Nanobody designs against a molybdopterin synthase catalytic subunit

The target was the molybdopterin synthase catalytic subunit of a Verrucomicrobiota bacterium: MERMANSVCEVLLTEACLEAPARDVDLTAGAVVDFWGAVRGLEDGRQIEGIEYEAHRAMAEHQLGLVAEAAVKKFRLEQVIVYHRIGFVGTGEASLFLRVGAEHRAAGFEASQWIVDELKRRVPIWKRPKFKIDNRPVAEAEHRQMHTGLASRRGRRLQLRR

The starting nanobody, numbered sequentially rather than by an antibody scheme, was: QVKLQESGGGLVQPGESLTLSCAVSVRGLDVLAMGWYRQAPGKQREMVASILSSGNANYLDSVKGRFTVSRDNTKNTVKLQMNSLKPEDTAIYYCNAVLTDGVRFPDYWGQGTQVTVSS

Predicted structure:
Amino acid sequence: MERMANSVCEVLLTEACLEAPARDVDLTAGAVVDFWGAVRGLEDGRQIEGIEYEAHRAMAEHQLGLVAEAAVKKFRLEQVIVYHRIGFVGTGEASLFLRVGAEHRAAGFEASQWIVDELKRRVPIWKRPKFKIDNRPVAEAEHRQMHTGLASRRGRRLQLRR
Amino acid sequence: QVKLQESGGGLVQPGESLTLSCAVSVRGLDVLAMGWYRQAPGKQREMVASILSSGNANYLDSVKGRFTVSRDNTKNTVKLQMNSLKPEDTAIYYCNAVLTDGVRFPDYWGQGTQVTVSS
Repeated sequence: MERMANSVCEVLLTEACLEAPARDVDLTAGAVVDFWGAVRGLEDGRQIEGIEYEAHRAMAEHQLGLVAEAAVKKFRLEQVIVYHRIGFVGTGEASLFLRVGAEHRAAGFEASQWIVDELKRRVPIWKRPKFKIDNRPVAEAEHRQMHTGLASRRGRRLQLRR
Repeated sequence: QVKLQESGGGLVQPGESLTLSCAVSVRGLDVLAMGWYRQAPGKQREMVASILSSGNANYLDSVKGRFTVSRDNTKNTVKLQMNSLKPEDTAIYYCNAVLTDGVRFPDYWGQGTQVTVSS
């Protein structure tokens, strides 16, 4: 089989809080690596409440899928799951979840690092830190008005089948 | 050495259909992704549709349900079936491909084909 048979490549761009998906009991991978990219409480030495992530949705979903499928081919992976959050992500919350299933641990760790690096390089998701000083009541009211744009939603899942 | 050859543009009336086609000529590289972008006068280029080697496709919201992207991995061709065309779809359409040698995966672009939907 020229490509990995039954390889699963799943990507999601979502406004919802990230949760690790259940393990696939039929997966034959000997190593599973979970990586969480969390929002830290400081940006350039200043306290932040979180980060606002913005994206061109269709392009970001495309690039997420591209990086995932490239990784599957490059490292012969059994599974790649990439969830990236958009909208406001508070400190301590995850903006990125990555799962890599590989036959052996070396490929799992190498692929995990490679995927994160390529995501930063290729995926058009911008971040704007929200500093605690900038989060006064007026800024809070502006955030409520942004709720009228609730049509911006999570992206499609990409799954490498066959 | 990499060449993208586009075809299928033209002038149509609203509600009509067009099929764009693009062939990627390449040696020694894998074609990871192919797709279509468009640029109307005075606007930025935007992705219309993309399709990965797995068959997974992504679409601009405004074309979902009207446009269908497909690829033939044996021939390295991508097609865009454009149905129910609207004047807002008027643009130059560019074929795009992402190729890899296993280390890098740069984008390659065609020269573009005009699609005009008159009212």

All structures and effects on binding here were computed, not measured, and reflect a prediction model's assessment of each interface.

The first design combined p.Leu52Pro, p.Ser53Phe, p.Val103Ala and p.Phe105Met. In the parent, the starting nanobody, CDR2's Leu52 lay against target Gly65, Leu66 and Glu69, while Ser53 and Val103 were peripheral. CDR3's Phe105 contacted target Leu66, Trp114, Glu118 and Arg122, with a backbone hydrogen bond to the last. The design scored far below the parent and had no reliable pose, perhaps because two hydrophobic contacts changed together.

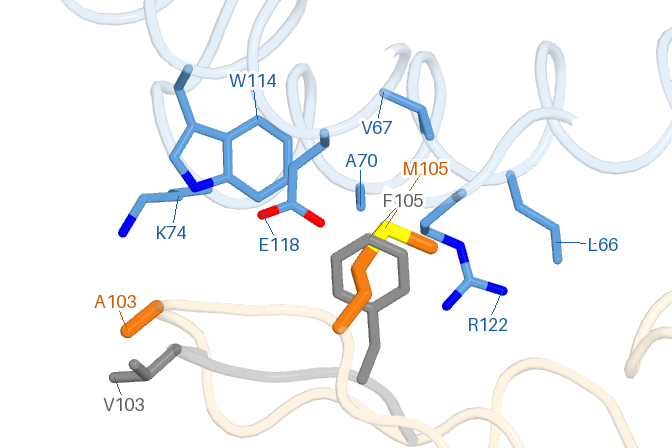
Binder p.Phe105Met and p.Val103Ala near target Lys74, Trp114 and Arg122, with old side chains gray, new ones orange and target residues blue. The close-ups each come from a single predicted structure, whose polar contacts are dashed; some don't hold up in repeat predictions, and the text doesn't count them.

Next came p.Leu52Ile, p.Ala57Pro, p.Val103Ile and p.Phe105Tyr, changing the same two contacts, the peripheral Val103 and the noncontacting Ala57. These were computed to be highly unfavorable, leaving the pose uncertain. Proline may have strained CDR2, though even the conservative substitutions could have disturbed packing.

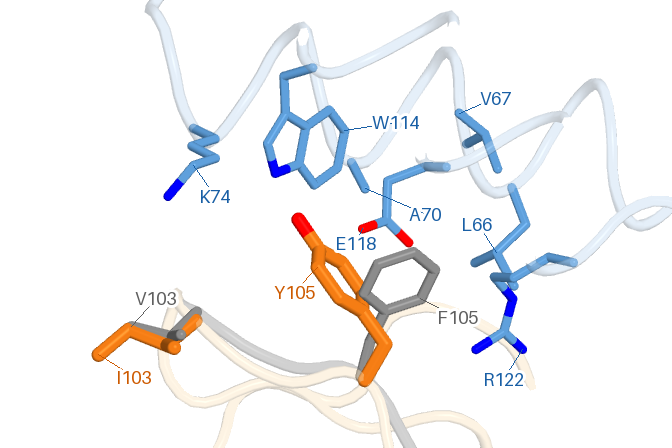
Binder p.Phe105Tyr and p.Val103Ile on the parent's pose, near target Lys74, Trp114 and Arg122.

The third design carried p.Leu32Phe, p.Ala33Gly, p.Asn56Thr and p.Asp107Gly. CDR1's Leu32 had rested on target Leu66, Ala70 and Lys73, and CDR3's Asp107 had formed a salt bridge with target Arg122; the other two made little or no contact. It fell far below the parent, with no dependable pose. Glycine cannot keep that bridge, and phenylalanine may have crowded the helix.

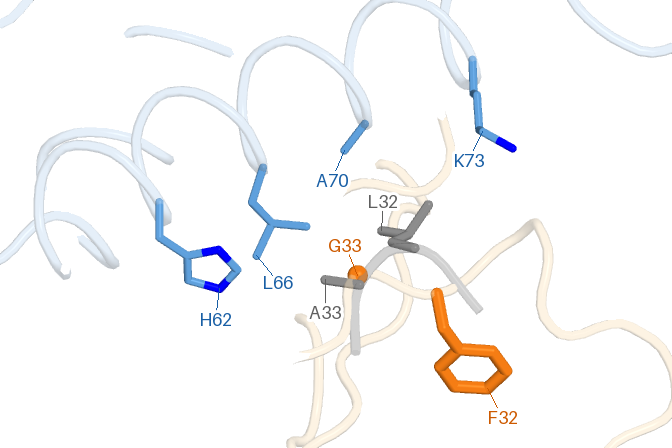
Binder p.Leu32Phe and p.Ala33Gly on the parent's pose, near target Leu66, Ala70 and Lys73.

In CDR2, p.Asn56Gln and p.Asn58Asp replaced a residue without steady contacts and one lying against target Glu61 and His62. The pair was computed to be strongly unfavorable. No pose was well defined, but repulsion between the new aspartate and target Glu61 was a plausible cause.

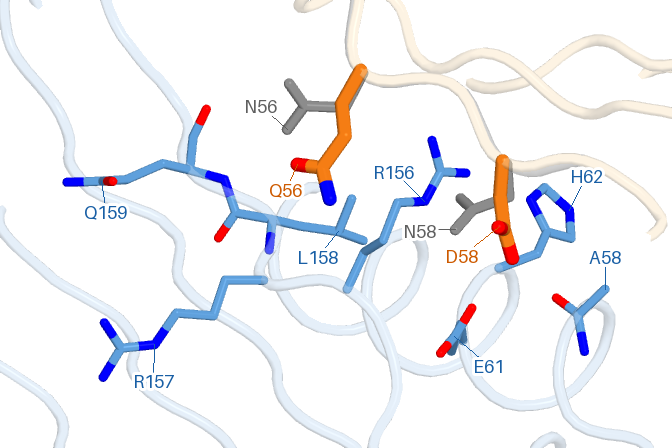
Binder p.Asn58Asp and p.Asn56Gln on the parent's pose, with target Glu61, His62 and Arg157.

Another design joined p.Ser50Asn, p.Ser53Arg, p.Val98Asp and p.Asp107Trp. Beyond the marginal Ser53 and the salt-bridging Asp107, this altered Ser50, hydrogen-bonded to target His62, and Val98, which touched target Leu66. It scored far below the parent and could not be placed reliably. Putting a charge against leucine while removing a salt bridge was probably costly.

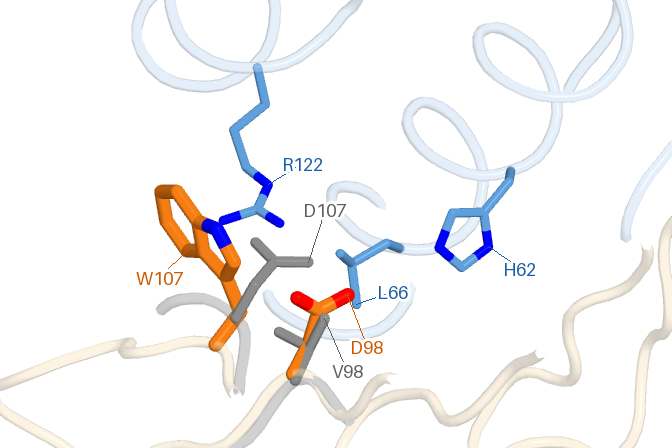
Binder p.Asp107Trp and p.Val98Asp on the parent's pose, near target His62, Leu66 and Arg122.

The substitutions p.Leu52Pro, p.Ser53Asn, p.Asn56Gln and p.Val98Ile changed two residues touching target Leu66, at 52 and 98, and two peripheral ones. The computed effect was very unfavorable, and the pose unresolved. Proline may have lacked leucine's reach or distorted the loop.

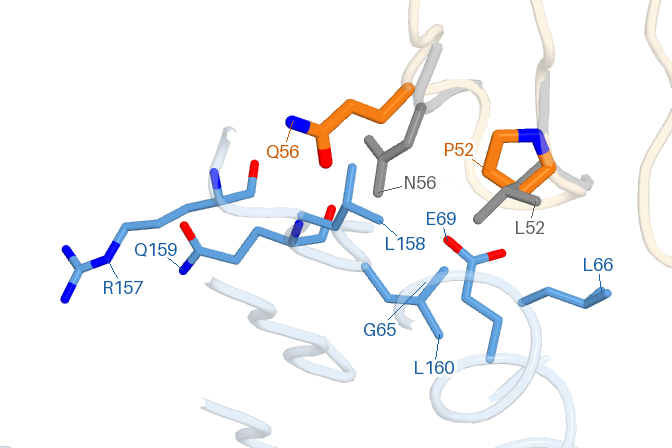
Binder p.Leu52Pro and p.Asn56Gln on the parent's pose, with target Gly65, Leu66 and Glu69.

With p.Leu32Val, p.Ser53Asp, p.Asn58Leu and p.Phe105Glu, the next design altered contacts with target Ala70, His62 and Trp114 at positions 32, 58 and 105, plus Ser53's glancing one with target Glu69. It scored far below the parent, without a settled pose. Both new carboxylates would have approached target glutamates, a possible source of repulsion.

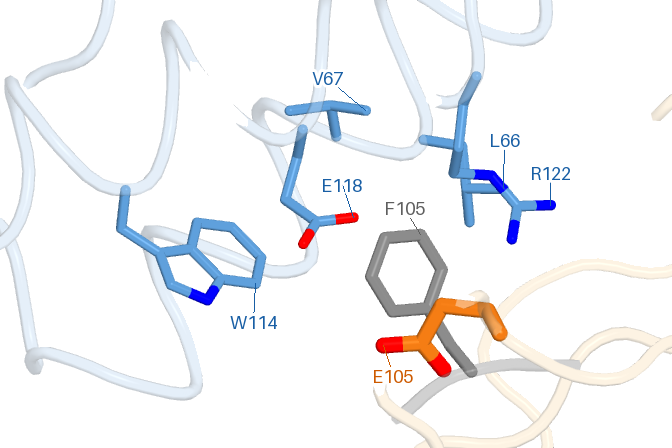
Binder p.Phe105Glu on the parent's pose, near target Trp114, Glu118 and Arg122.

The pair p.Ser50Glu and p.Leu52Phe replaced the serine bonded to target His62 and the leucine over target Gly65. This was computed to be highly unfavorable. No trustworthy pose emerged, and the larger side chains may not have fitted so close to the helix.

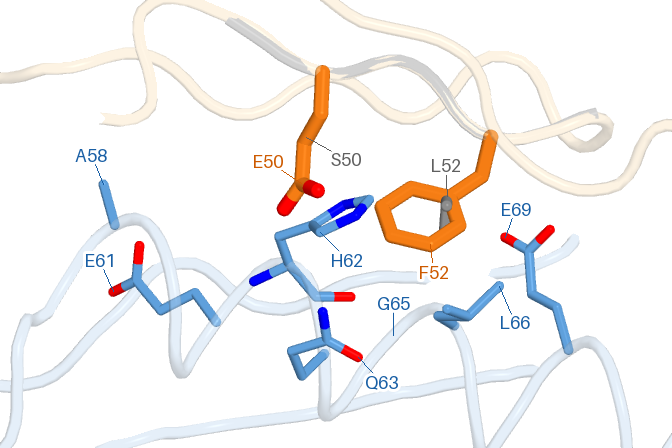
Binder p.Leu52Phe and p.Ser50Glu on the parent's pose, near target His62, Gly65 and Glu69.

Those two contacts changed again in p.Ser50Gly, p.Leu52Tyr, p.Asn56Asp and p.Tyr59Phe, along with the noncontacting Asn56 and Tyr59, which grazed target Ala58. The design landed far below the parent, its placement uncertain. Losing the serine hydroxyl that bonded to target His62 may have contributed.

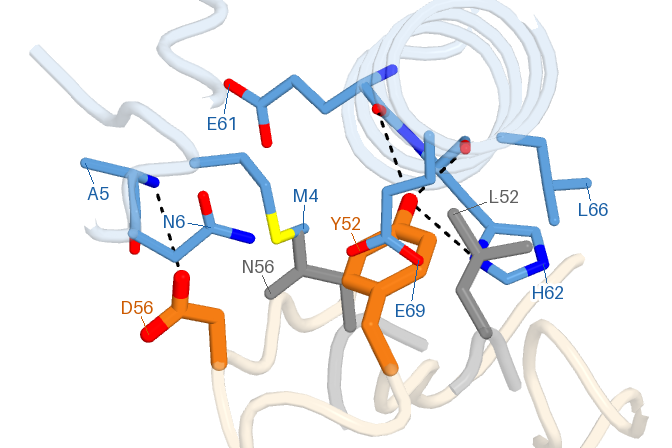
Binder p.Leu52Tyr and p.Asn56Asp, with target Met4, His62 and Glu69.

The tenth design paired p.Ser53Ile, at the edge near target Glu69, with p.Phe105Thr, at the contact with target Trp114. It was computed to be strongly unfavorable and gave no convincing pose. Threonine was probably too short and polar to fill the ring's place.

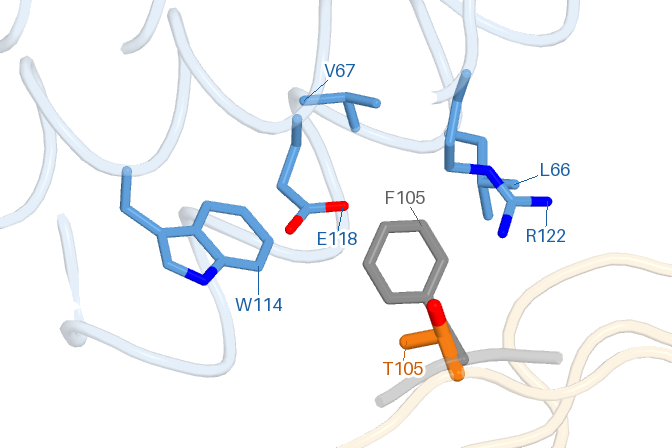
Binder p.Phe105Thr on the parent's pose, near target Leu66, Trp114 and Arg122.

Then p.Leu52Arg and p.Phe105Gln put polar side chains at two positions that had packed against target Leu66. The result scored far below the parent. Without a firm pose the cause was uncertain, but glutamine seemed poorly suited to the greasy surface around target Trp114.

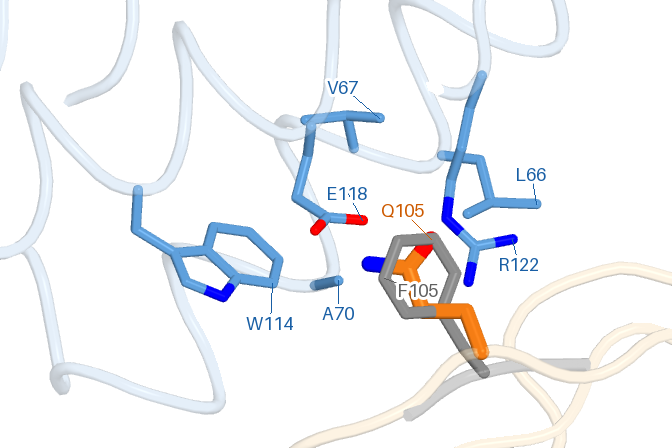
Binder p.Phe105Gln near target Leu66, Val67 and Trp114.

The next set was p.Leu32Glu, p.Ser54Ala, p.Ala57Gly and p.Phe105Leu. Positions 32 and 105 had both touched target Leu66, Ser54 had hydrogen-bonded to target Glu69, and Ala57 had no steady partner. The set was computed to be very unfavorable, with no clear pose. A charge against target Leu66 and Ala70, or the missing hydroxyl, could have been responsible.

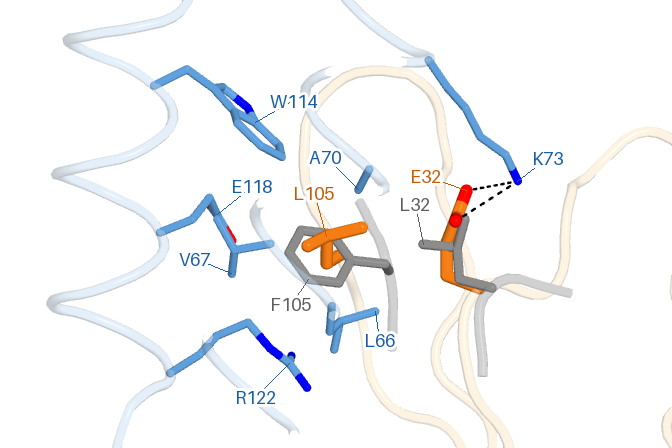
Binder p.Phe105Leu and p.Leu32Glu near target Leu66, Ala70, Lys73 and Trp114.

Another design combined p.Asn58Tyr, against target Glu61 and His62, with p.Phe105Leu, against target Leu66, Trp114, Glu118 and Arg122. It scored above the starting nanobody and became the parent. Tyr58 kept asparagine's partners, presumably with a broader face. Leu105 packed against target Ala70, Trp114 and Arg122 and retained the backbone bond. Binder Val103 gained a backbone hydrogen bond to target Trp114, although binder Arg104 neared the like-charged target Arg121. Neither substitution could be credited alone, but leucine was evidently tolerated at 105, suggesting that its earlier companions had caused the previous drop.

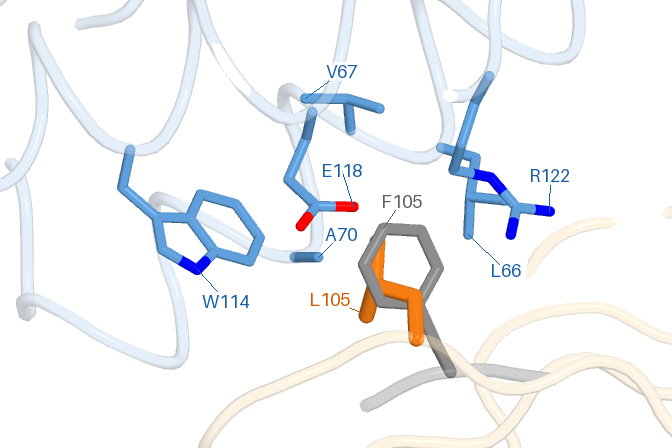
Binder p.Phe105Leu near target Ala70, Trp114 and Arg122.

Onto this parent went p.Leu32Ile, p.Ser53Ile, p.Leu99Pro and p.Pro106Ser. Leu32 had covered target Leu66, Ala70 and Lys73, Ser53 had brushed target Glu69 and Lys73, and the two CDR3 residues had no steady contacts. The combination was computed to be favorable and was carried forward. Ile32 additionally reached target Glu69, while Ile53, Pro99 and Ser106 made little or no contact. Elsewhere, binder Ala33 met target Leu66, Tyr58 reached target Met4, and Ser54 added a backbone hydrogen bond to target Glu69, though Leu105 lost its bond to target Arg122. Closer seating on the helix may explain the gain, and moving a proline could have reshaped CDR3.

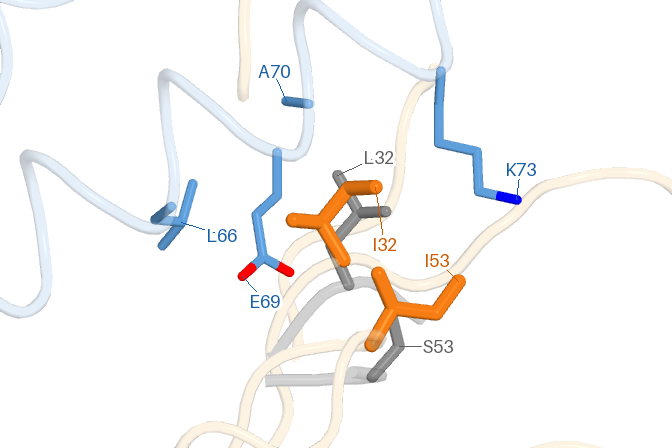
Binder p.Leu32Ile and p.Ser53Ile near target Leu66, Glu69, Ala70 and Lys73.

The following design introduced p.Asp30Glu, p.Ser50Asn, p.Ser54Ala and p.Leu105Ala. Asp30 had skimmed target Lys73, the serines had bonded to target His62 and Glu69, and Leu105 had nestled among target Val67, Ala70, Trp114 and Arg122. It scored far below the parent, with no reliable pose, and was dropped. Giving up both hydroxyls and much of a hydrophobic side chain probably removed too much.

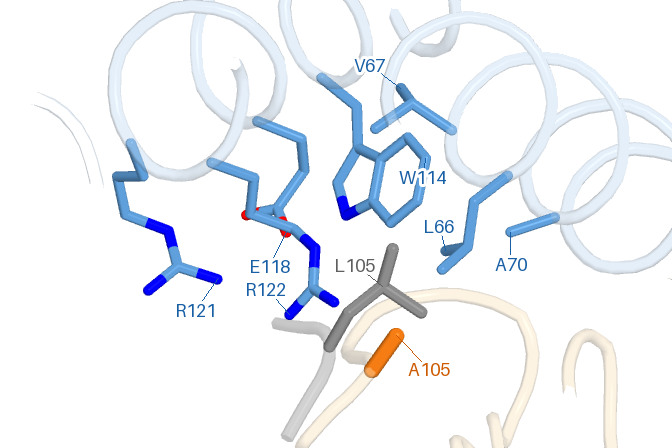
Binder p.Leu105Ala on the parent's pose, near target Val67, Ala70 and Trp114.

The substitutions p.Leu52Arg and p.Arg104Tyr replaced the leucine on target Gly65, Leu66 and Glu69 and the arginine beside target Arg121. The design scored about level with the parent, which was retained. Arg52 preserved leucine's packing and added hydrogen bonds to target His62 and a salt bridge with target Glu69. Tyr104 lay against target Arg121 without the like charge. Perhaps losses offset these gains: binder Asn56 gave up a hydrogen bond to target Glu69, and Tyr58 shifted from target Met4 and Glu61 to Ala58 and Met59.

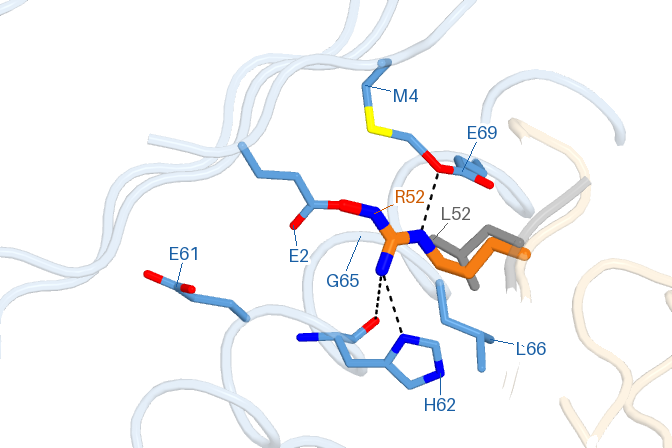
Binder p.Leu52Arg near target His62, Gly65, Leu66 and Glu69.

The best design carried p.Leu32Ile, p.Ser53Ile, p.Asn58Tyr, p.Leu99Pro, p.Phe105Leu and p.Pro106Ser, and scored far above the start with a confidently predicted interface: QVKLQESGGGLVQPGESLTLSCAVSVRGLDVIAMGWYRQAPGKQREMVASILISGNAYYLDSVKGRFTVSRDNTKNTVKLQMNSLKPEDTAIYYCNAVPTDGVRLSDYWGQGTQVTVSS

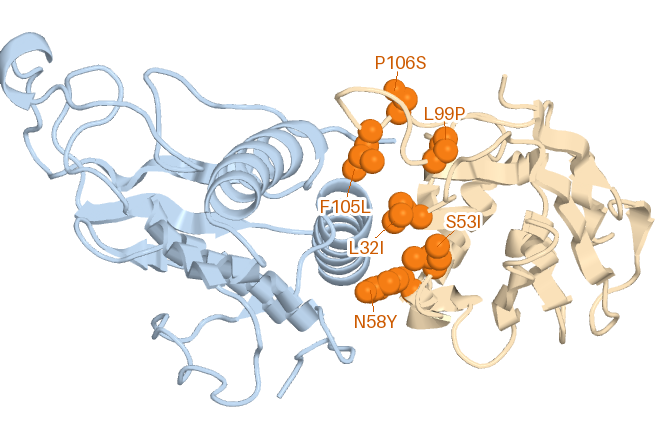
The final complex, with the target pale blue, the binder pale orange and side chains differing from the start as orange spheres.

For this target, the predictions favored hydrophobic cover of the helix around Leu66 and Ala70, supplied by binder Ile32, Ala33, Leu52 and Val98, with arginine also tolerated at 52. They favored leucine at binder 105 against target Trp114, and tyrosine at 58 against target Glu61 and His62. The best design also kept small hydroxyl side chains at 50 and 54 for target His62 and Glu69, Asp107 for target Arg122, and CDR3 backbone hydrogen bonds to target Lys74, Trp114, Glu118 and Arg121. Since substitutions always came in groups, the cautions are inferences: avoid acids at binder 32, 58 and 98, small or polar residues at 105, proline or aromatics at 52, and loss of Ser50, Ser54 or Asp107.